Residue replacements in a nanobody designed against a bacterial pyrophosphokinase

The target is 2-amino-4-hydroxy-6-hydroxymethyldihydropteridine pyrophosphokinase from Flavobacteriales, or possibly one domain of it.

Target sequence: MLYNHVVLLLGTNVGDKKKNIENAHVALYSVGLLIENHTIVLENQPVEFTSENLFFNQIIEAKTSLSPIELLKKIKKIEQDMGRKYAKPLDGEIYTDRLIDIDILYYNRINYVSKDLVIPHPRAFTRKFVLDLLSML

Starting nanobody, numbered sequentially along the chain: QVQLVESGGGLVQAGGSLRLSCTASGRTASTYDMAWFRQAPGKEREFLATVFWKDGSTYYMDSVKGRFTISRDKGKNTVYLQMDSLKPEDTAVYYCTAWRPWFDGKAYWGQGTQVTVSS

The predicted pose of the binder on its target:
Amino acid sequence: MLYNHVVLLLGTNVGDKKKNIENAHVALYSVGLLIENHTIVLENQPVEFTSENLFFNQIIEAKTSLSPIELLKKIKKIEQDMGRKYAKPLDGEIYTDRLIDIDILYYNRINYVSKDLVIPHPRAFTRKFVLDLLSML
Amino acid sequence: QVQLVESGGGLVQAGGSLRLSCTASGRTASTYDMAWFRQAPGKEREFLATVFWKDGSTYYMDSVKGRFTISRDKGKNTVYLQMDSLKPEDTAVYYCTAWRPWFDGKAYWGQGTQVTVSS
Repeated sequence: MLYNHVVLLLGTNVGDKKKNIENAHVALYSVGLLIENHTIVLENQPVEFTSENLFFNQIIEAKTSLSPIELLKKIKKIEQDMGRKYAKPLDGEIYTDRLIDIDILYYNRINYVSKDLVIPHPRAFTRKFVLDLLSML
Repeated sequence: QVQLVESGGGLVQAGGSLRLSCTASGRTASTYDMAWFRQAPGKEREFLATVFWKDGSTYYMDSVKGRFTISRDKGKNTVYLQMDSLKPEDTAVYYCTAWRPWFDGKAYWGQGTQVTVSS
């Protein structure tokens, strides 16, 4: 059985954030990922917003036999099933509350570009907390 | 730092039952969430069920819900998988795993125990 090495960024800023992280791990196992390693959870201020909702973030390393597009589809299903909210902005601000957000940072050593998916992730690596989490692996 | 040892596998007739055990040893072994997976020949490793450390709640995949029961003895640092109404399709190597998302970065895996269900 061939397995691919994937690196995912988890984020949550609403509800029981600790339980959301735990439920995300179970959901990823349920779609066939084998989690091998993960960082501690960091508590972060949201970068794009002035918000009282702090983010919990974690990076995980896993093995999967899913292709990049199959993995994306499973991830979107997980996010939908766990609930994802968007609030209309007030005064031009965008408020984004997320029960869970799962981003693909790496899939093996490939570069992949499509309208729906860019790997390595196009914006995550410019954020200090992402670099800090990656250094913990 | 945590070691997991599965036991209880073997040969059983379809419709029969087995109880698997997985004992965790090492520092802080009692603070891990525990889960069971299986891997049939030529297939991917499949998640089956988990028991959460803090509240003892459980989660089951639909493929085993109603037939398999996960449980935990904290005093022995042991998780069990009671498997009833076994089918030939349940033939696999069964693995336990332990992880705790809030304390360290590693998931631990046992060596596996073989379950064979004959028709």

All structures and binding changes described here come from a computer model of each variant, not from measurement.

The first trial uses the starting nanobody as the template, the best design so far, and makes the replacement W102N in CDR3. The binder's Trp102 lies against Lys18, Val41 and Phe56 of the target. With asparagine in its place, predicted affinity is far lower. The model cannot place the variant reliably, so there are no new contacts to describe. A tryptophan ring can cover nonpolar side chains and the hydrocarbon stem of a lysine at once, and a short amide probably leaves most of that surface bare.

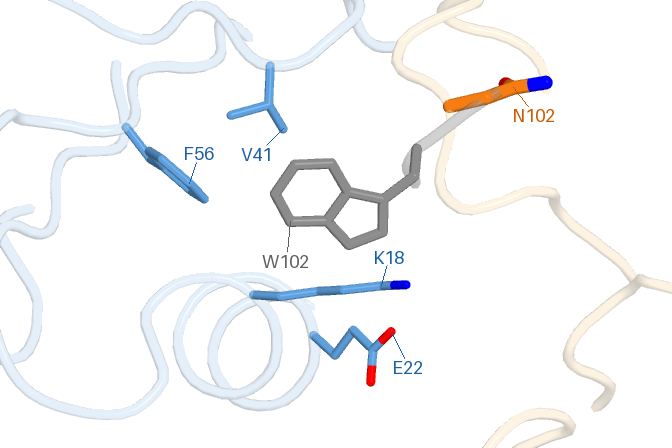
W102N superimposed on the template's pose near target Lys18, Glu22, Val41 and Phe56, with the old side chain in gray, the new one in orange and target residues in blue. Each close-up shows one of several predicted models, with close polar atoms joined by dashes; some don't hold up in repeat predictions, and the text doesn't count them.

Trial 2, T28G, removes the side chain of Thr28, a CDR1 residue that has no consistent contact with the target. The replacement is predicted to be tolerated, with binding essentially unchanged. Gly28 also stays clear of the target, so the position seems to contribute little to the interface. With nothing gained, the template keeps its threonine.

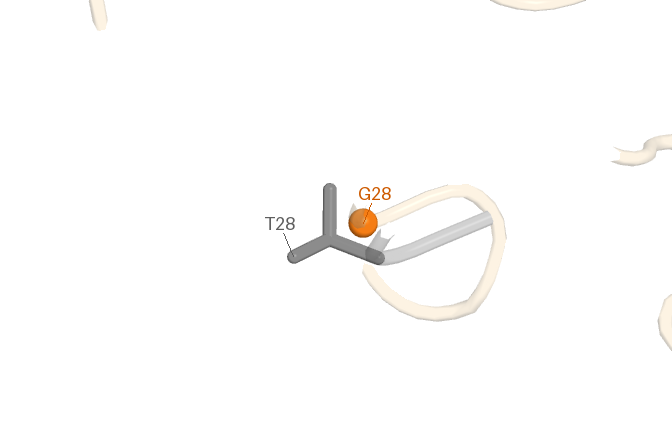
T28G, with no target residue near enough to be shown.

In trial 3 the replacement is G105S. Gly105, in CDR3, forms a main-chain hydrogen bond with the backbone of His38, on a strand of the target. Computed binding goes down. Ser105 makes the same bond, so the contacts do not account for the loss. Glycine can adopt backbone angles that are costly for other residues, and the loop may need that freedom here.

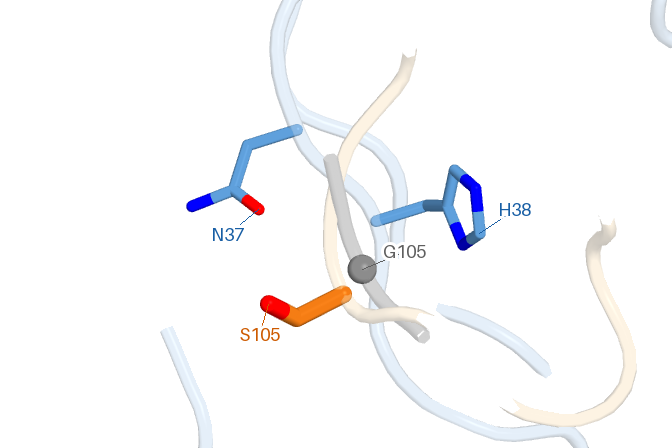
G105S beside target Asn37 and His38.

Trial 4 moves to CDR2 with Y59N. The binder's Tyr59 rests on Val26, which projects from a target helix. The variant is a much poorer predicted binder, and no dependable model of its complex emerges. Valine offers only a nonpolar surface, which an aromatic ring can shield from water. Asparagine is probably too short and too polar to do the same.

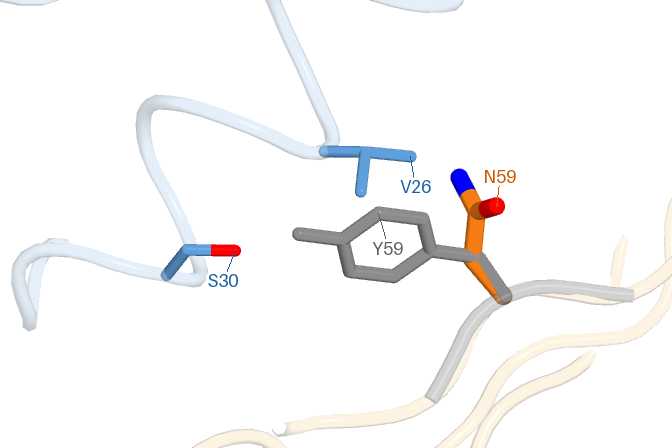
Y59N superimposed on the template's pose, with target Val26 and Ser30.

Trial 5, K106A, shortens a CDR3 lysine that only grazes Glu36 and Asn37 of the target. This is predicted to be severely damaging, and the position of the nanobody becomes uncertain. Such slight contacts do not explain so large an effect. The positive charge may be useful near Glu36, or the side chain may help to shape CDR3. In either case, a residue that makes little contact is not necessarily free to change.

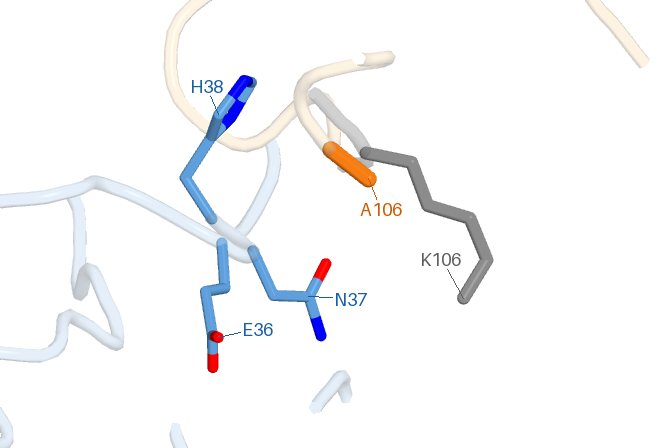
K106A superimposed on the template's pose, with target Glu36, Asn37 and His38.

Trial 6 returns to the tryptophan that covers target Lys18, Val41 and Phe56, this time with W102S. Predicted affinity is much lower, and the model settles on no convincing arrangement of the two proteins. Serine and asparagine are both small and polar, so their shared outcome suggests that this patch needs a broad nonpolar partner.

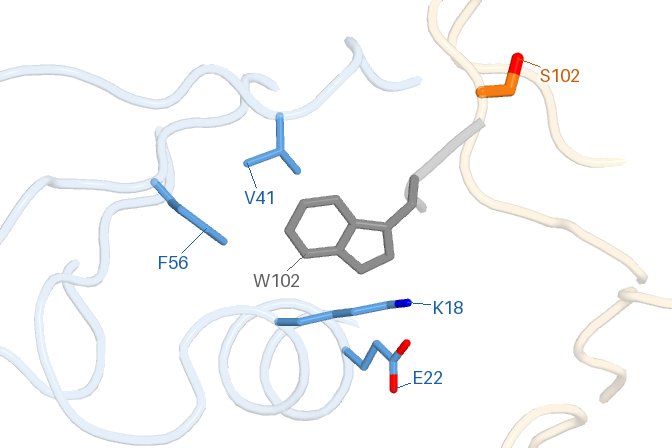
W102S superimposed on the template's pose, with target Lys18, Glu22, Val41 and Phe56.

The neighboring residue is the subject of trial 7, P101W. The binder's Pro101 sits against His25 of the target helix, while its backbone forms a hydrogen bond to target Gln58. The replacement is predicted to weaken binding greatly and yields no trustworthy complex. Tryptophan may be too bulky for the space, and it also lacks the ring that ties proline's side chain to its backbone and restricts the shape of the loop.

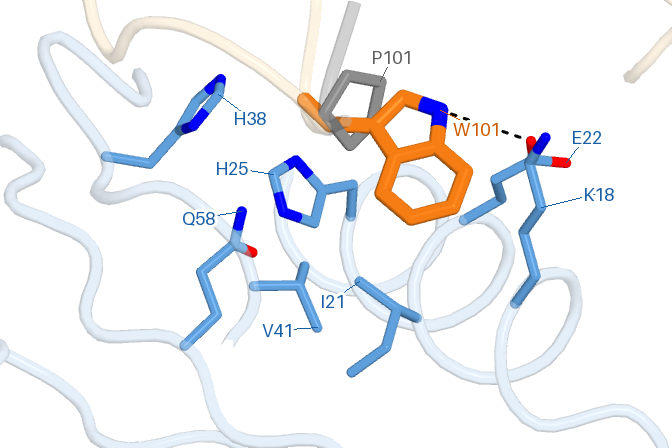
P101W among target Lys18, Ile21, Glu22, His25, His38, Val41 and Gln58.

Trial 8, P101S, puts a small residue at the same site, where proline meets target His25 and Gln58. Computed binding goes down sharply, again without a well-defined binding mode. Excess bulk cannot be the cause with serine. A reason that fits both replacements is that proline holds CDR3 in a suitable shape while presenting a compact nonpolar surface to His25.

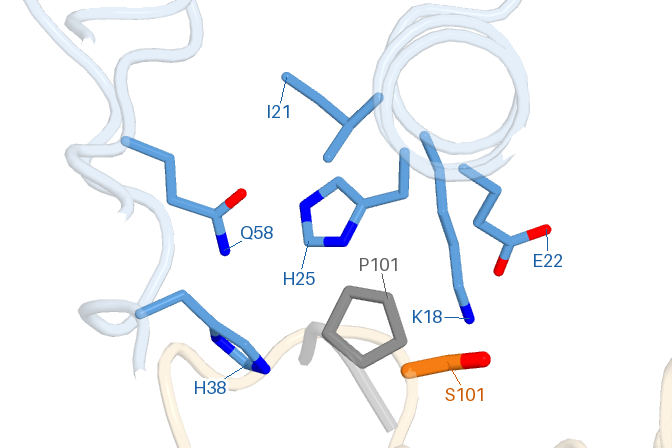
P101S superimposed on the template's pose, with target Lys18, Ile21, Glu22, His25, His38 and Gln58.

In trial 9, Y59A trims the CDR2 tyrosine that lies on target Val26 to a methyl group. The result is a far poorer predicted binder that the model cannot dock with any certainty. Alanine is nonpolar, yet it fares badly just as asparagine does. The common factor is the loss of the ring, whose size and reach appear to be needed to cover the valine.

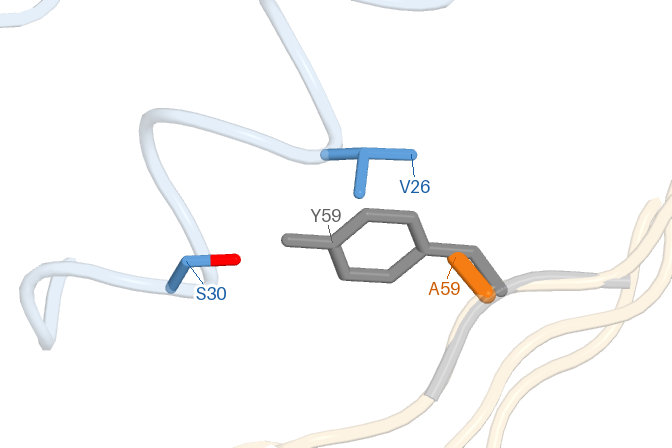
Y59A superimposed on the template's pose, with target Val26 and Ser30.

Trial 10 is G105H, at the glycine whose backbone pairs with that of target His38. Predicted affinity is lower. As with serine, the main-chain hydrogen bond survives, and the contacts leave the decline unexplained. Since a small side chain and a large one are both unfavorable, the likeliest reading is that the loop fits best with none at this position.

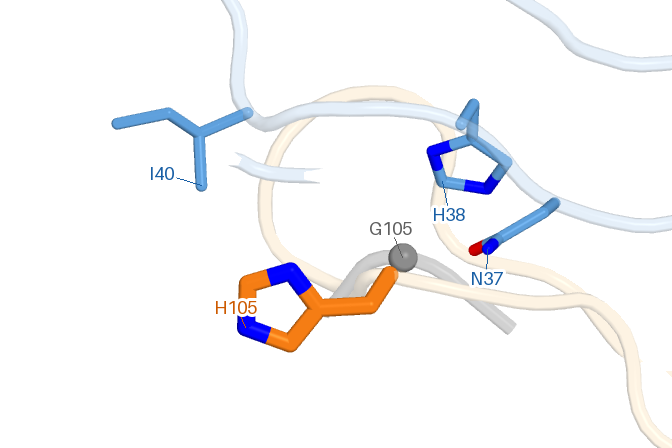
G105H beside target Asn37, His38 and Ile40.

Trial 11 introduces W99E in CDR3, where the binder's Trp99 leans on His25 and Tyr29 of the target helix. This is predicted to be highly damaging, and the modelled complex is too uncertain to yield contacts. Glutamate has no flat face to offer these two rings. It would also bring a negative charge near target Glu22, which may add to the cost.

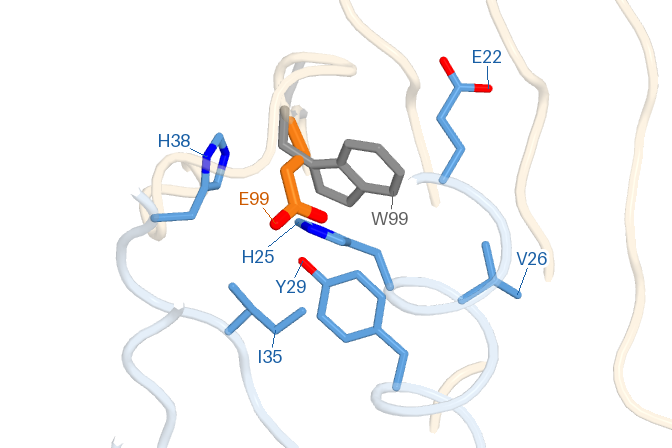
W99E superimposed on the template's pose, with target Glu22, His25, Val26, Tyr29, Ile35 and His38.

Trial 12 makes the replacement D104S in CDR3. Asp104 has only marginal contact with target His38. The replacement is predicted to strengthen binding. Ser104 settles against Thr39 and Ile40, in the target loop that follows the strand. A carboxylate is costly to withdraw from water without a suitable partner, and a small neutral residue can probably approach this uncharged, partly nonpolar surface more easily. The D104S variant becomes the template.

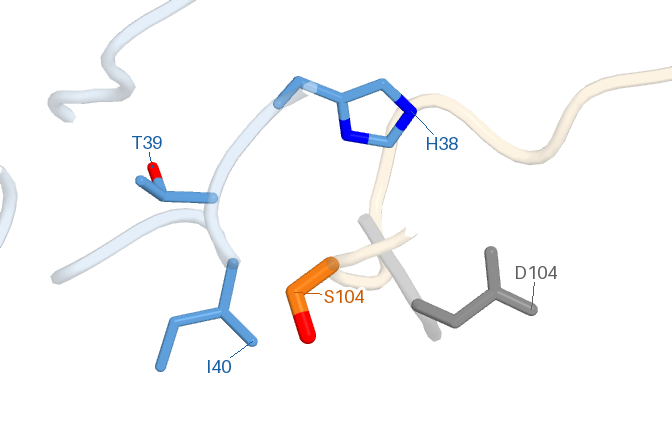
D104S beside target His38, Thr39 and Ile40.

Trial 13 applies W102N to the new template. Here Trp102 still covers target Lys18, Val41 and Phe56, and it also forms a hydrogen bond to the backbone of Lys18. Once more, predicted affinity is far lower. The nanobody is modelled in a different pose, in which Asn102 merely brushes target Arg127. Ser104 evidently does not compensate for the missing ring, which supports the view that Trp102 anchors the original binding mode. The template retains it.

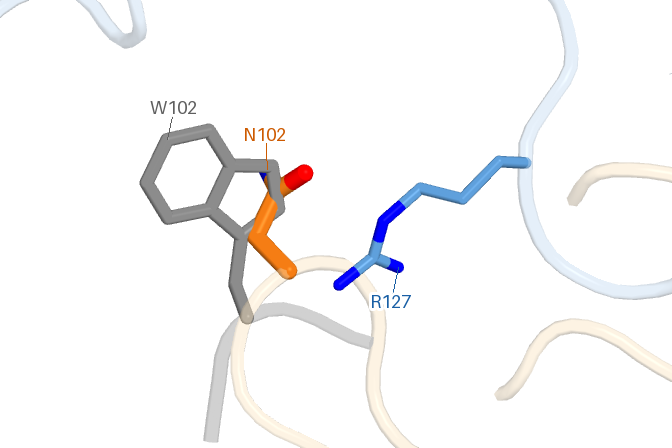
W102N near target Arg127, with the template binder superimposed on the variant's pose.

In trial 14 the replacement is A107T. Ala107, toward the end of CDR3, lies just within reach of target Tyr29, Ile35 and Glu36. Computed binding goes up. Thr107 forms a hydrogen bond to the backbone of Ile35, pairs its own backbone with that of Glu36, and rests against Glu36 as well. Elsewhere, the binder's Trp102 gains contact with target Ile21. Threonine favors an extended backbone and carries a hydroxyl close to the main chain, both of which probably suit the edge of a strand. A107T joins D104S in the template.

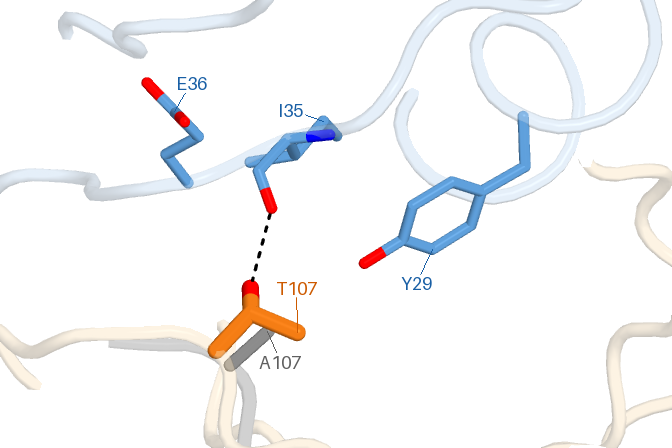
A107T beside target Tyr29, Ile35 and Glu36.

Trial 15, D33N, alters CDR1, where the binder's Asp33 sits close to another negative charge, Glu22 of the target helix. The replacement is predicted to be advantageous. Asn33 forms a hydrogen bond to Glu22, and the binder's Trp99 now contacts that glutamate too. Asparagine has nearly the shape of aspartate but is neutral and can donate hydrogen bonds, so the gain probably comes from turning a repulsion into an attraction. D33N is added to the template.

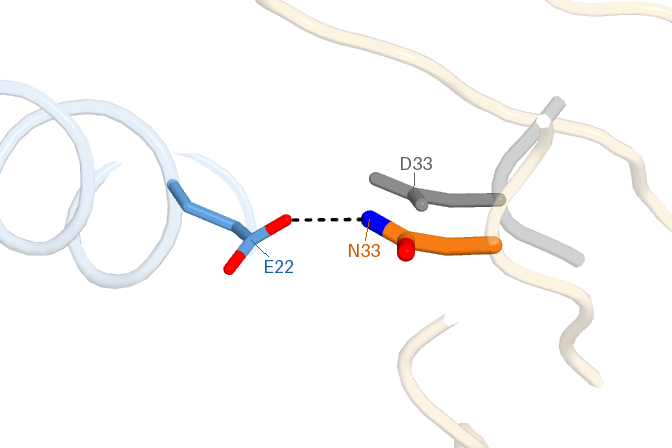
D33N beside target Glu22.

Trial 16 is W99N. In the current template, Trp99 spreads across Glu22, His25, Val26 and Tyr29 of the target helix. The variant is a poorer predicted binder. Asn99 makes only glancing contact with target Tyr29 and His38, and the hydrogen bond from the binder's Asn33 to Glu22 disappears. Because neutral asparagine and charged glutamate are both unfavorable, the loss of the large ring is the likely common cause. That ring may also help to keep Asn33 and Glu22 aligned. The replacement is not kept.

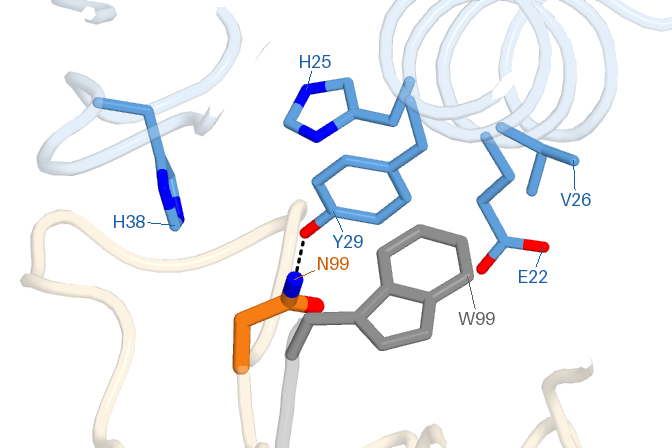
W99N among target Glu22, His25, Val26, Tyr29 and His38.

The best design is therefore the template from trial 15, D33N/D104S/A107T. Its predicted affinity is far higher than that of the starting nanobody, and its interface is modelled with confidence.

Final sequence: QVQLVESGGGLVQAGGSLRLSCTASGRTASTYNMAWFRQAPGKEREFLATVFWKDGSTYYMDSVKGRFTISRDKGKNTVYLQMDSLKPEDTAVYYCTAWRPWFSGKTYWGQGTQVTVSS

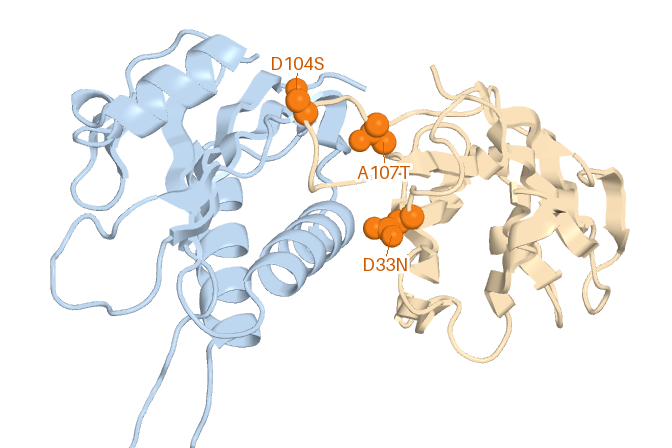
The final complex, with the target in pale blue, the nanobody in pale orange and the side chains of D33N/D104S/A107T as orange spheres.

On this target, the predictions favor a binder that covers the helix from Lys18 to Ser30 with large aromatic side chains. The binder's Trp102 lies over Lys18, Ile21, Glu22 and Val41, Trp99 spans the helix from Glu22 to Tyr29, and Tyr59 covers Val26. Proline is preferred at binder position 101, against target His25. The binder's Phe37, Phe47, Phe52, Met61 and Trp109 extend the nonpolar contact over the helix and target Leu34, while its Glu44 and Arg45 touch the target nearby, although no trial tests these residues.

Along the target strand from Ile35 to His38, the predictions favor backbone hydrogen bonding, with glycine at binder position 105, threonine at 107 and Lys106 retained between them. They also favor a neutral hydrogen-bond donor at position 33, facing target Glu22, and a small uncharged residue at 104, beside target Thr39. The changes to avoid are small or polar replacements for the aromatic residues at 59, 99 and 102, loss of Pro101 or Lys106, a side chain at 105, and negative charge near Glu22 or against the Thr39 loop.